Researcher: The target is a universal stress protein from Actinomycetota.

Target sequence: MYTTIVVGTDGSATSGKAVSHAASLAALTGAHLHIAMVAPRIPVLVAPDMVVASNEWGEASEQSTRMGLEAAAAIAVEAGADATTHALAGDPADALLSLCDRVEADLLVIGNRGMQGARRFLLGSVSSRCAHHAGCSVLIVQTT

Starting binder: SDEDWNVPELADDDGKIKSVKVVERIGDTRIVEIELPDGSILLHRAKSKSEVIEIVNLMKKHFQ

Modelled complex:
Amino acid sequence: MYTTIVVGTDGSATSGKAVSHAASLAALTGAHLHIAMVAPRIPVLVAPDMVVASNEWGEASEQSTRMGLEAAAAIAVEAGADATTHALAGDPADALLSLCDRVEADLLVIGNRGMQGARRFLLGSVSSRCAHHAGCSVLIVQTT
Amino acid sequence: SDEDWNVPELADDDGKIKSVKVVERIGDTRIVEIELPDGSILLHRAKSKSEVIEIVNLMKKHFQ
């Protein structure tokens, strides 16, 4: 039975389905839920004017991430799951796999697509790589 | 060597689990693909058929 579950989210309504499934499974099994959002990399610029713009963009990204994680945590609370949130950065697949290793997850929950417009949230290569690299089970949630 | 777990039989009983099949073997572990009613896919890393049965029952409970 699962004891530690990681779910990846980008804060969209479609990724909210993955969070809901993960939270329900965590509540059913008594597992601890880790909710992870992977933020885009912030360009590091050396020019003074560019550094200021980078700082403003970084602050907006951090606020968006915090709001998305708070919304996801609220889903977990409503389902009765015990959850911890993680704001991660970098490549989504690498960040999620590293978190799974760090917390010794036995289930990774991810959506099959981030957006209906044929764009995937986190997942074309992540679902394939997770089957072979995560060292844990993977639930790919149908978000369409 | 590889024993026949007969995992596809686990899907036939109630329609909540659409298919169960072994899709890969990694050492003592088999990756079992479980197709769920809403089209979601569970790739479960199992070391025994009894583990697969336990996970199928969990998924049935989750999807009711």

Modeller: Every structure and outcome here is a computed prediction, with nothing measured in a lab.

Researcher: The first trial is H44F. His44, on the binder's third strand, rests against target Tyr2 and hydrogen-bonds to it and to Ser137. Where does the variant stand in predicted binding?

Modeller: Behind the starting design, which remains the baseline. The phenylalanine lies against target Ser137, Val138 and Leu139, and the binder shifts, its Ile41 pairing with target Gln142 instead of Ile140. The histidine's hydrogen bonds probably help hold the strand in register.

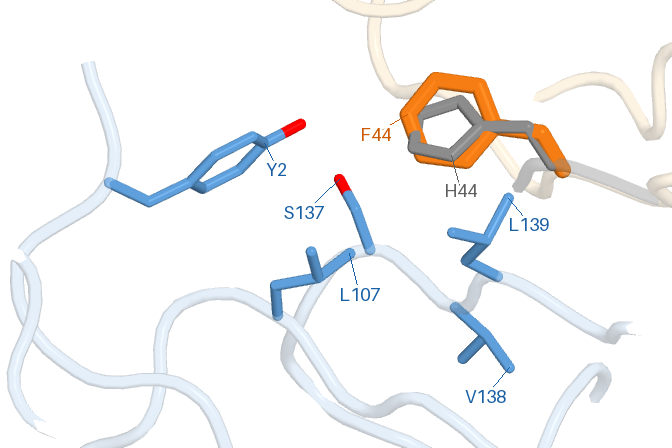
H44F near target Tyr2, Ser137 and Leu139, with the old binder overlaid on the new pose, the old side chain gray, the new one orange and target residues blue. Here and below, any dashes link polar atoms that lie close in one sampled model; a bond that most other predictions lack is treated as absent in the text.

Researcher: In the binder's helix, Ile55 touches target Tyr2, while Leu58 nestles among target Met1, Tyr2, Leu25, Leu28 and Thr29. Following I55N/L58K, how does binding compare with the baseline?

Modeller: It is predicted to be far worse. Asn55 hydrogen-bonds to target Tyr2, but Lys58 reaches only Met1, and binder His44 loses its hold on Tyr2. Polar side chains seem poorly suited to this largely hydrophobic patch, though neither mutation is tested alone.

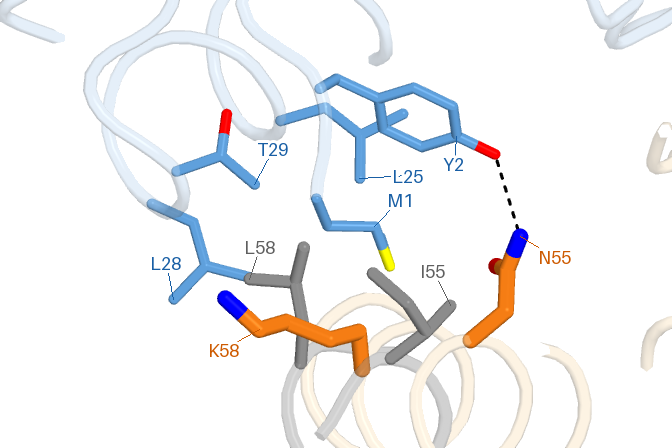
I55N/L58K with target Met1, Tyr2, Leu25, Leu28 and Thr29.

Researcher: S40F/L58W changes that leucine along with binder Ser40, a third-strand residue that touches target Val141 and hydrogen-bonds to the Gln142 backbone. Is it expected to keep, gain or lose binding?

Modeller: Likely to lose a great deal. Phe40 meets target Lys17, His21 and Val141 without the hydrogen bond, and Trp58 keeps the leucine's partners except Tyr2. Binder Lys61, His62 and Phe63 each lose a contact, suggesting that the added bulk unseats the end of the helix.

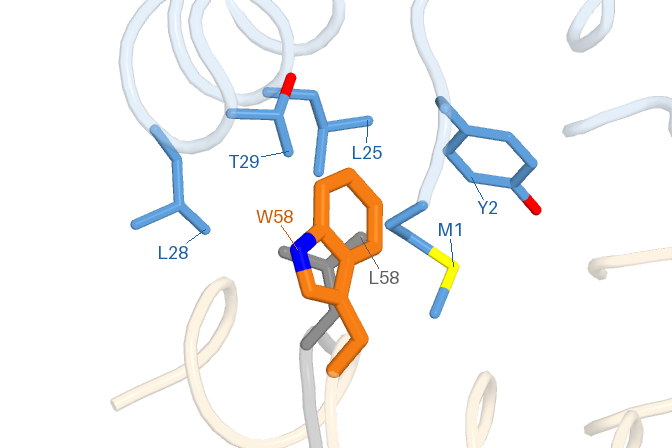
L58W among target Met1, Tyr2, Leu25, Leu28 and Thr29.

Researcher: On the third strand, binder Leu42 touches target Leu139. Binder Arg45 lies against target Gly135 and Cys136, with a backbone hydrogen bond to Ser137. What is the expected outcome of L42F/R45L?

Modeller: Probably diminished binding. Phe42 adds target Tyr2, Leu107, Ser137 and Val138, and Leu45 adds target Val126. However, binder His44 no longer rests against target Tyr2, nor binder His62 against target Leu28. The wider contact may come at the expense of the original fit.

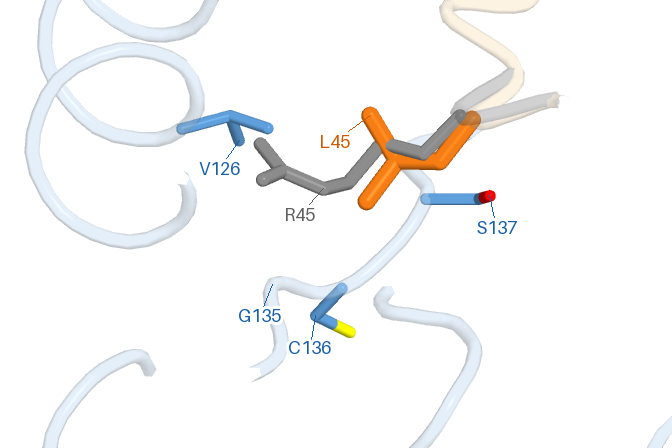
R45L near target Val126, Gly135, Cys136 and Ser137, with the old binder overlaid on the new pose.

Researcher: G39Y/H44N replaces binder Gly39, which grazes target Gln142, and the histidine that bonds to target Tyr2 and Ser137. Is predicted binding up, down or flat?

Modeller: Sharply down. The binder shifts, with Tyr39 reaching target Lys17, His21, Val141 and Thr143. Asn44 touches target Ala131 and pairs backbones with Val138. Although polar, it does not reproduce the histidine's bonds, and either mutation could contribute to the displacement.

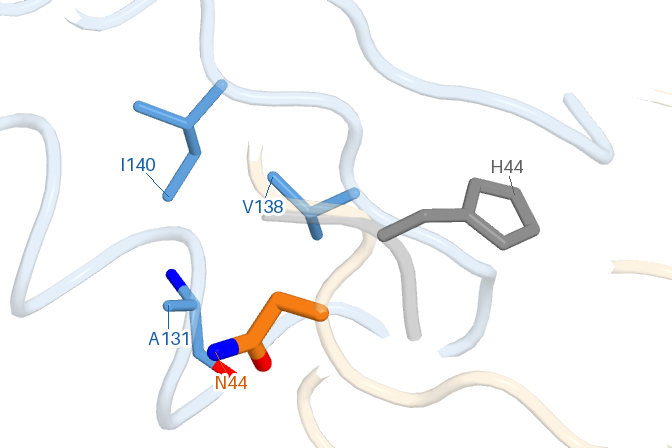
H44N near target Ala131, Val138 and Ile140, with the old binder overlaid on the new pose.

Researcher: Next is E24K/L43Y. Binder Glu24, on the first strand, has no lasting target contact, while binder Leu43 pairs its backbone with target Val138. Where does this variant stand?

Modeller: Ahead in predicted binding, so E24K/L43Y becomes the baseline. Tyr43 keeps the backbone bond and adds contact with target Ile140, although binder His62 loses target Leu28. The ring plausibly covers more hydrophobic surface beside the paired strands. Lys24 finds no regular partner, but its charge could also contribute.

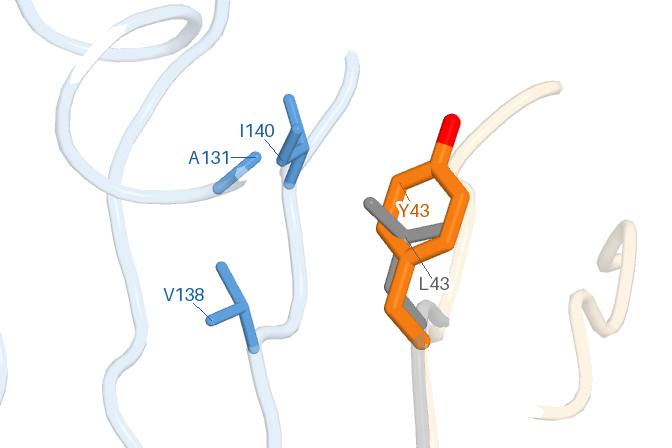
L43Y beside target Ala131, Val138 and Ile140.

Researcher: Binder Ile41 pairs backbones with target Ile140, and binder His44 still bonds to target Tyr2 and Ser137. Following I41L/H44F, how does binding compare?

Modeller: It is predicted to be worse. Leu41 pairs with target Gln142, Phe44 moves onto target Ser137, Val138 and Leu139, and binder Tyr43 loses its backbone bond to Val138. This resembles the slip with H44F alone, which points toward the missing histidine.

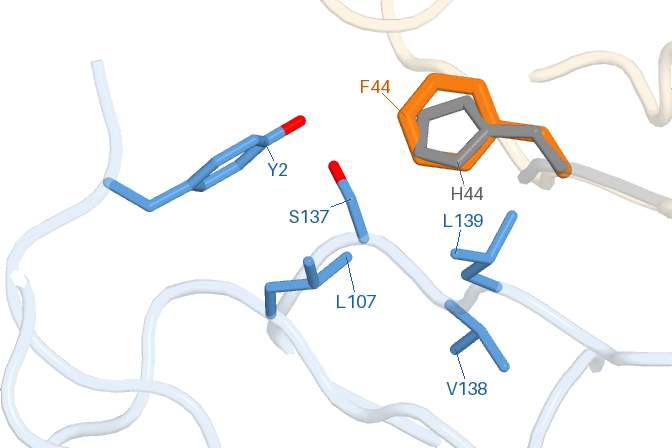
H44F near target Tyr2, Ser137 and Leu139, with the old binder overlaid on the new pose.

Researcher: D13K reverses the charge of a binder loop residue with no persistent target contact. Should it keep, gain or lose binding?

Modeller: Likely to keep it, and the baseline stays. Binder His62 regains target Leu28, but Lys13 remains outside the interface, which may be why the reversal matters little.

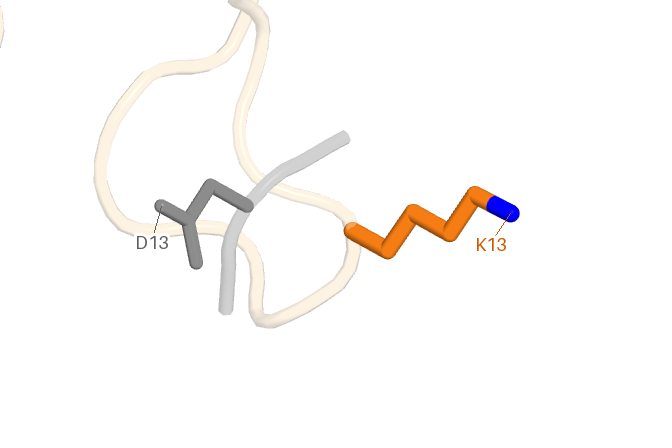
D13K, with no target residue close enough to draw.

Researcher: Binder Glu33, on the second strand, has no regular target partner. Binder His62, in the helix, hydrogen-bonds to target His21 and Ser24 and leans on His21 and Leu25. What is expected of E33F/H62Y?

Modeller: Probably diminished binding. Phe33 stays out of contact. Tyr62 touches the histidine's partners but lacks the hydrogen bond to target Ser24, and binder Lys61 loses target Leu28. The larger ring may fit this partly polar site less well, though an effect of E33F cannot be excluded.

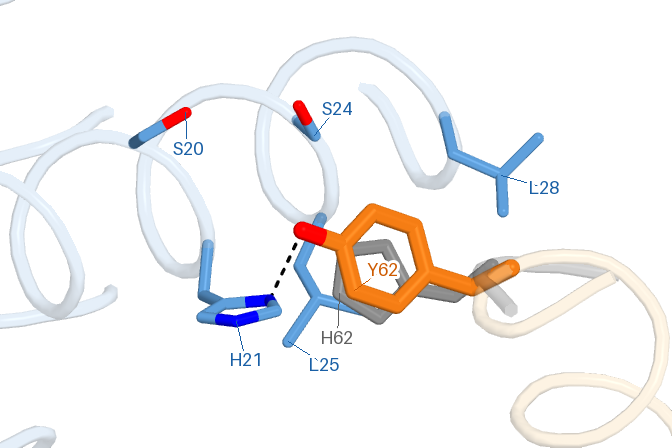
H62Y with target His21, Ser24, Leu25 and Leu28.

Researcher: Y43L/R45K removes the binder ring touching target Ile140 and changes binder Arg45, which now bonds to the target's Ala134 backbone besides contacting Gly135, Cys136 and Ser137. Is predicted binding up, down or flat?

Modeller: Down. Lys45 retains all the arginine's contacts, while Leu43 keeps its backbone bond but loses target Ile140. That supports a useful role for the tyrosine ring, without isolating it.

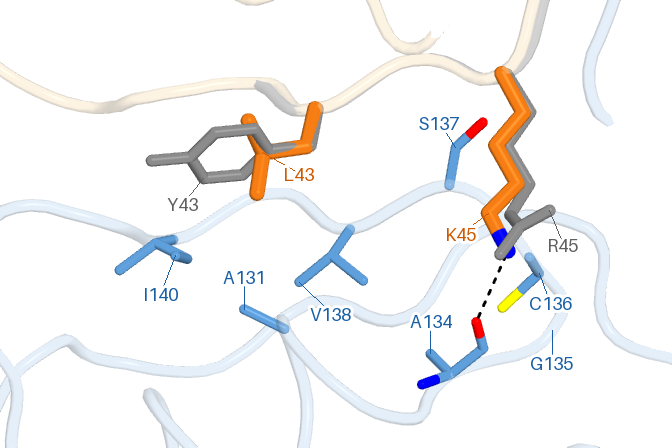
Y43L/R45K alongside target Ala134, Gly135, Cys136, Ser137, Val138 and Ile140.

Researcher: S50K alters a binder helix residue that makes no sustained contact with the target. Where does it stand against the baseline?

Modeller: Level in predicted binding, and it is not carried forward. Lys50 also finds no partner, so this part of the helix appears to tolerate a longer, charged side chain.

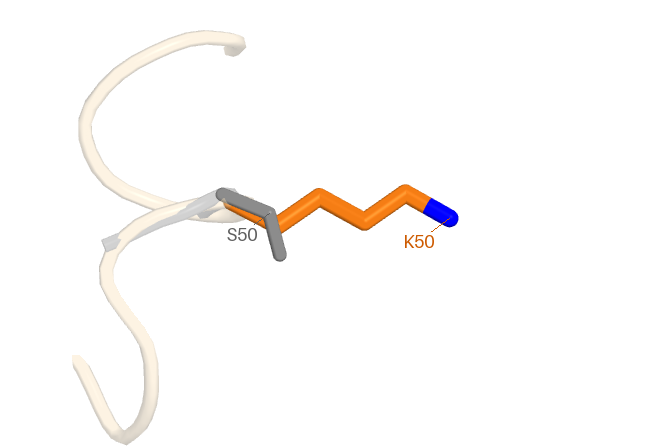
S50K, with no target residue within drawing range.

Researcher: Binder Pro8 sits in a loop, without a stable target contact. Following P8E, how does binding compare?

Modeller: It is predicted to be better, and P8E joins the baseline. Glu8 has no stable target contact either, so the contacts do not explain the gain. Altered loop flexibility or charge is only a possibility.

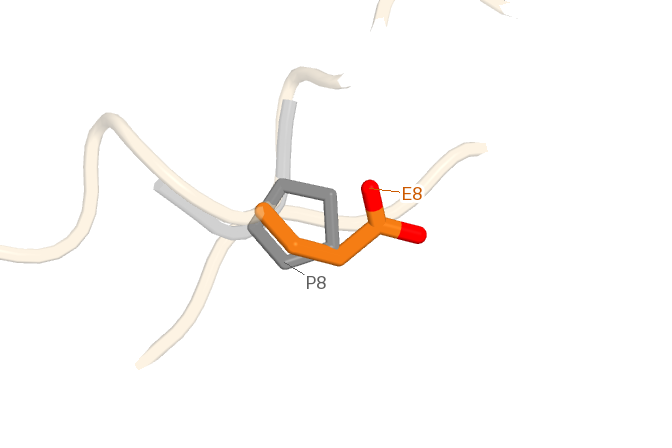
P8E, with no target residue near enough to show.

Researcher: K16P/P37K puts a proline at one binder loop position and removes one from another. Neither original residue consistently touches the target. Is it expected to keep, gain or lose binding?

Modeller: Likely to gain, and both mutations enter the baseline. Neither new residue engages the target, but binder Tyr43 now also reaches target Ala131. The loops may let the strand settle differently, though the contributions of the two mutations cannot be separated.

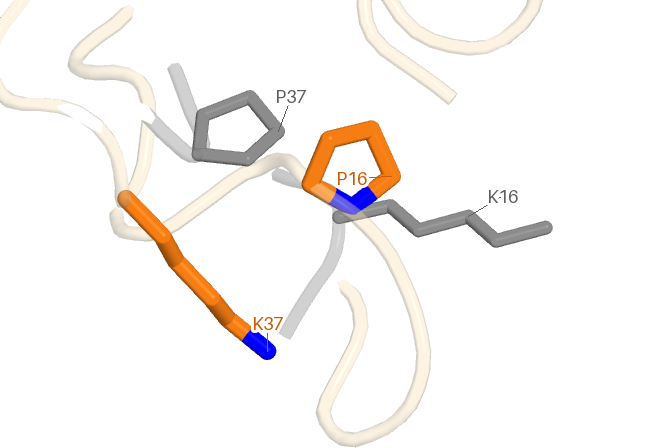
K16P/P37K, with no target residue close enough to appear.

Researcher: S40A removes the hydroxyl from binder Ser40, which touches target Val141 and bonds to the Gln142 backbone. What is the expected outcome?

Modeller: Probably unchanged binding, so serine stays. Ala40 only brushes the target from Leu139 to Gln142. The serine's hydrogen bond therefore seems dispensable, at least when the replacement is small.

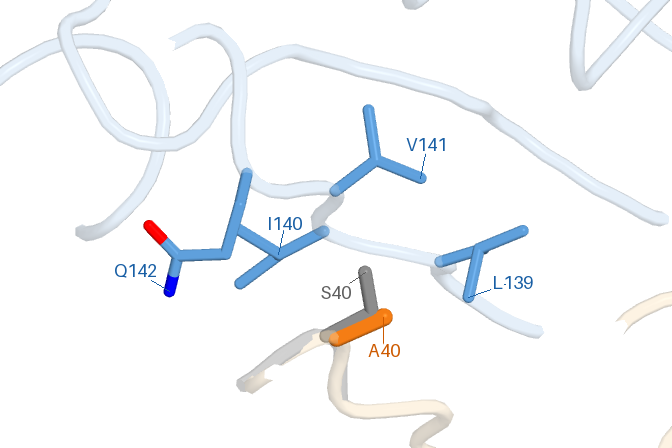
S40A beside target Leu139, Ile140, Val141 and Gln142.

Researcher: E54K reverses a charge on the binder's helix, where Glu54 now only skims target Met1. Is predicted binding up, down or flat?

Modeller: Flat, and the baseline is unchanged. Lys54 makes the same glancing contact, suggesting that this position at the rim has little preference between the two charges.

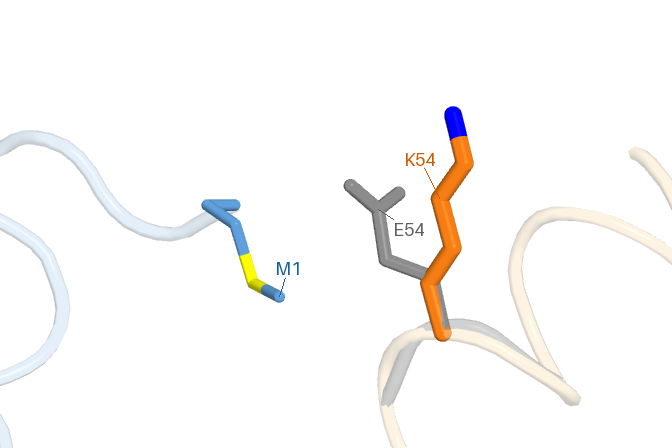
E54K next to target Met1.

Researcher: S40D/F63P changes the binder serine beside target Val141 and Gln142, plus binder Phe63, which rests on target His21 from the end of the helix. Where does this variant stand?

Modeller: Behind the baseline in predicted binding. Asp40 keeps the serine's contacts and adds a hydrogen bond to target His21, while binder His62 loses its own bond to that residue. Pro63 merely grazes target Ser24, and binder Tyr43 loses target Ala131. Proline removes an aromatic contact and may distort the helix end, while the aspartate may compete for His21.

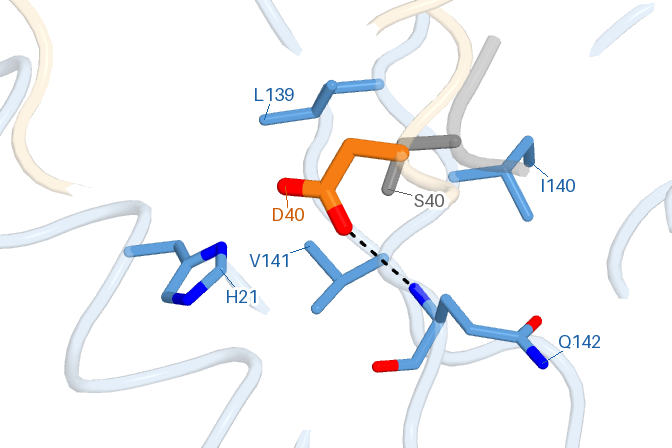
S40D with target His21, Val141 and Gln142.

Researcher: Binder Leu42 touches target Leu139, and binder His44 holds target Tyr2 and Ser137. Following L42F/H44I, how does binding compare?

Modeller: It is predicted to be worse. The pose shifts, placing Phe42 against target His21, Leu139 and Val141, and Ile44 against target Leu139. Binder Ile41 loses its pairing with target Ile140. Every variant lacking His44 has moved, which strengthens the inference that this histidine sets the register.

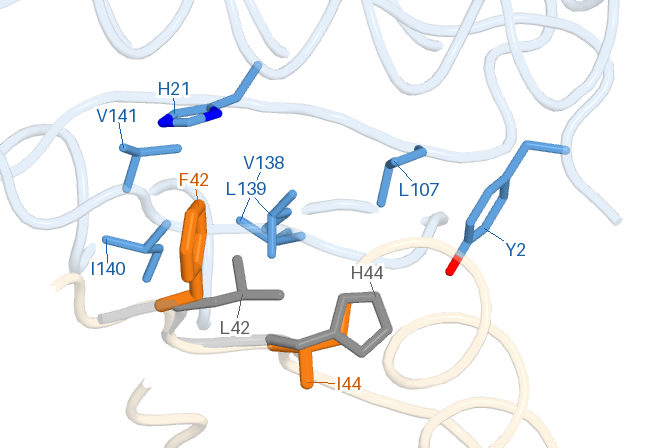
L42F/H44I near target Tyr2, His21, Leu139 and Val141, with the old binder overlaid on the new pose.

Researcher: L42P changes only that binder leucine against target Leu139. Should it keep, gain or lose binding?

Modeller: Likely to lose it by a wide margin. Pro42 still touches target Leu139, and binder Tyr43 loses target Ala131, which seems too little to explain the drop. The backbone is a likelier cause, since proline lacks an amide hydrogen and its ring fits poorly within a strand.

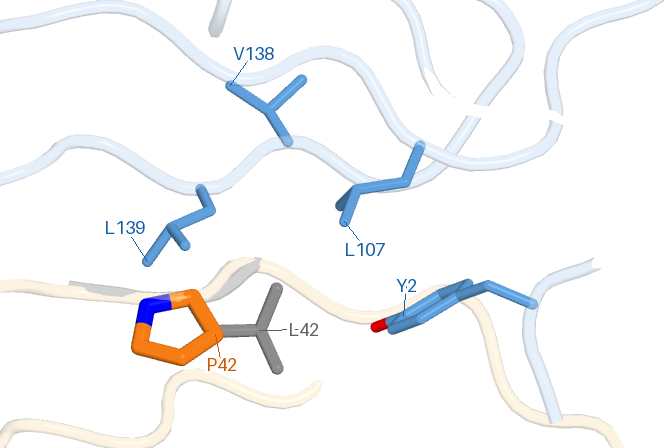
L42P among target Tyr2, Leu107, Val138 and Leu139.

Researcher: D13K/T29I changes binder Asp13 in a loop and binder Thr29 on the second strand, neither in lasting contact with the target. What is the expected outcome?

Modeller: Probably unchanged binding, and neither mutation is kept. Both new residues stay outside the interface. Binder Arg45 moves a hydrogen bond from the backbone of target Ala134 to that of Gly135, apparently an even exchange.

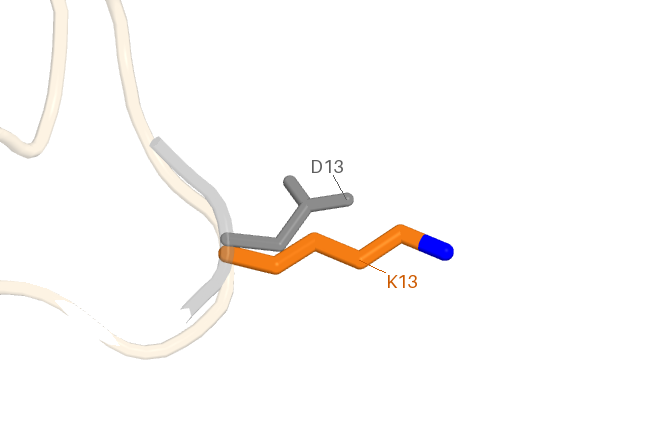
D13K, with no target residue near enough to include.

Researcher: Which design is best overall?

Modeller: The one carrying P8E/K16P/E24K/P37K/L43Y. It is predicted to bind far better than the starting design, with a confidently modelled interface.

Final sequence: SDEDWNVEELADDDGPIKSVKVVKRIGDTRIVEIELKDGSILYHRAKSKSEVIEIVNLMKKHFQ

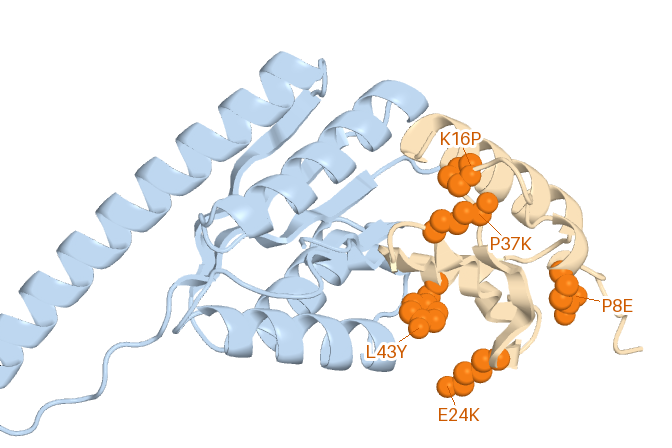
The whole final complex, with the target pale blue, the binder pale orange and side chains that differ from the start as orange spheres.

Researcher: What does this target want from a binder?

Modeller: The predictions favor a strand that pairs with the target's own, joining binder Ile41 and Tyr43 to the backbones of target Ile140 and Val138. Along it, they favor leucine at 42 against target Leu139, tyrosine at 43 over target Ala131 and Ile140, and histidine at 44 bonding to target Tyr2 and Ser137. Binder Arg45 holds the adjoining target loop, although lysine can make the same contacts. At binder position 40, a small serine or alanine suffices.

On the binder's helix, they favor hydrophobic Ile55 and Leu58 over the patch around target Tyr2, Leu25 and Leu28, with binder Lys61 also against Leu28. Binder His62 supplies hydrogen bonds to target His21 and Ser24, and binder Phe63 adds an aromatic contact with His21. The helix preferences rest on paired mutations, so they are less certain individually. Binder loops are also worth varying, since predicted gains arise there without direct contact.

The predictions argue against replacing binder His44 or putting proline in the pairing strand. More tentatively, they disfavor polar residues at 55 and 58, bulky rings at 40 and 58, and disturbing the helix end at 62 and 63. Added contacts look most useful when the strand keeps its register and the helix stays seated.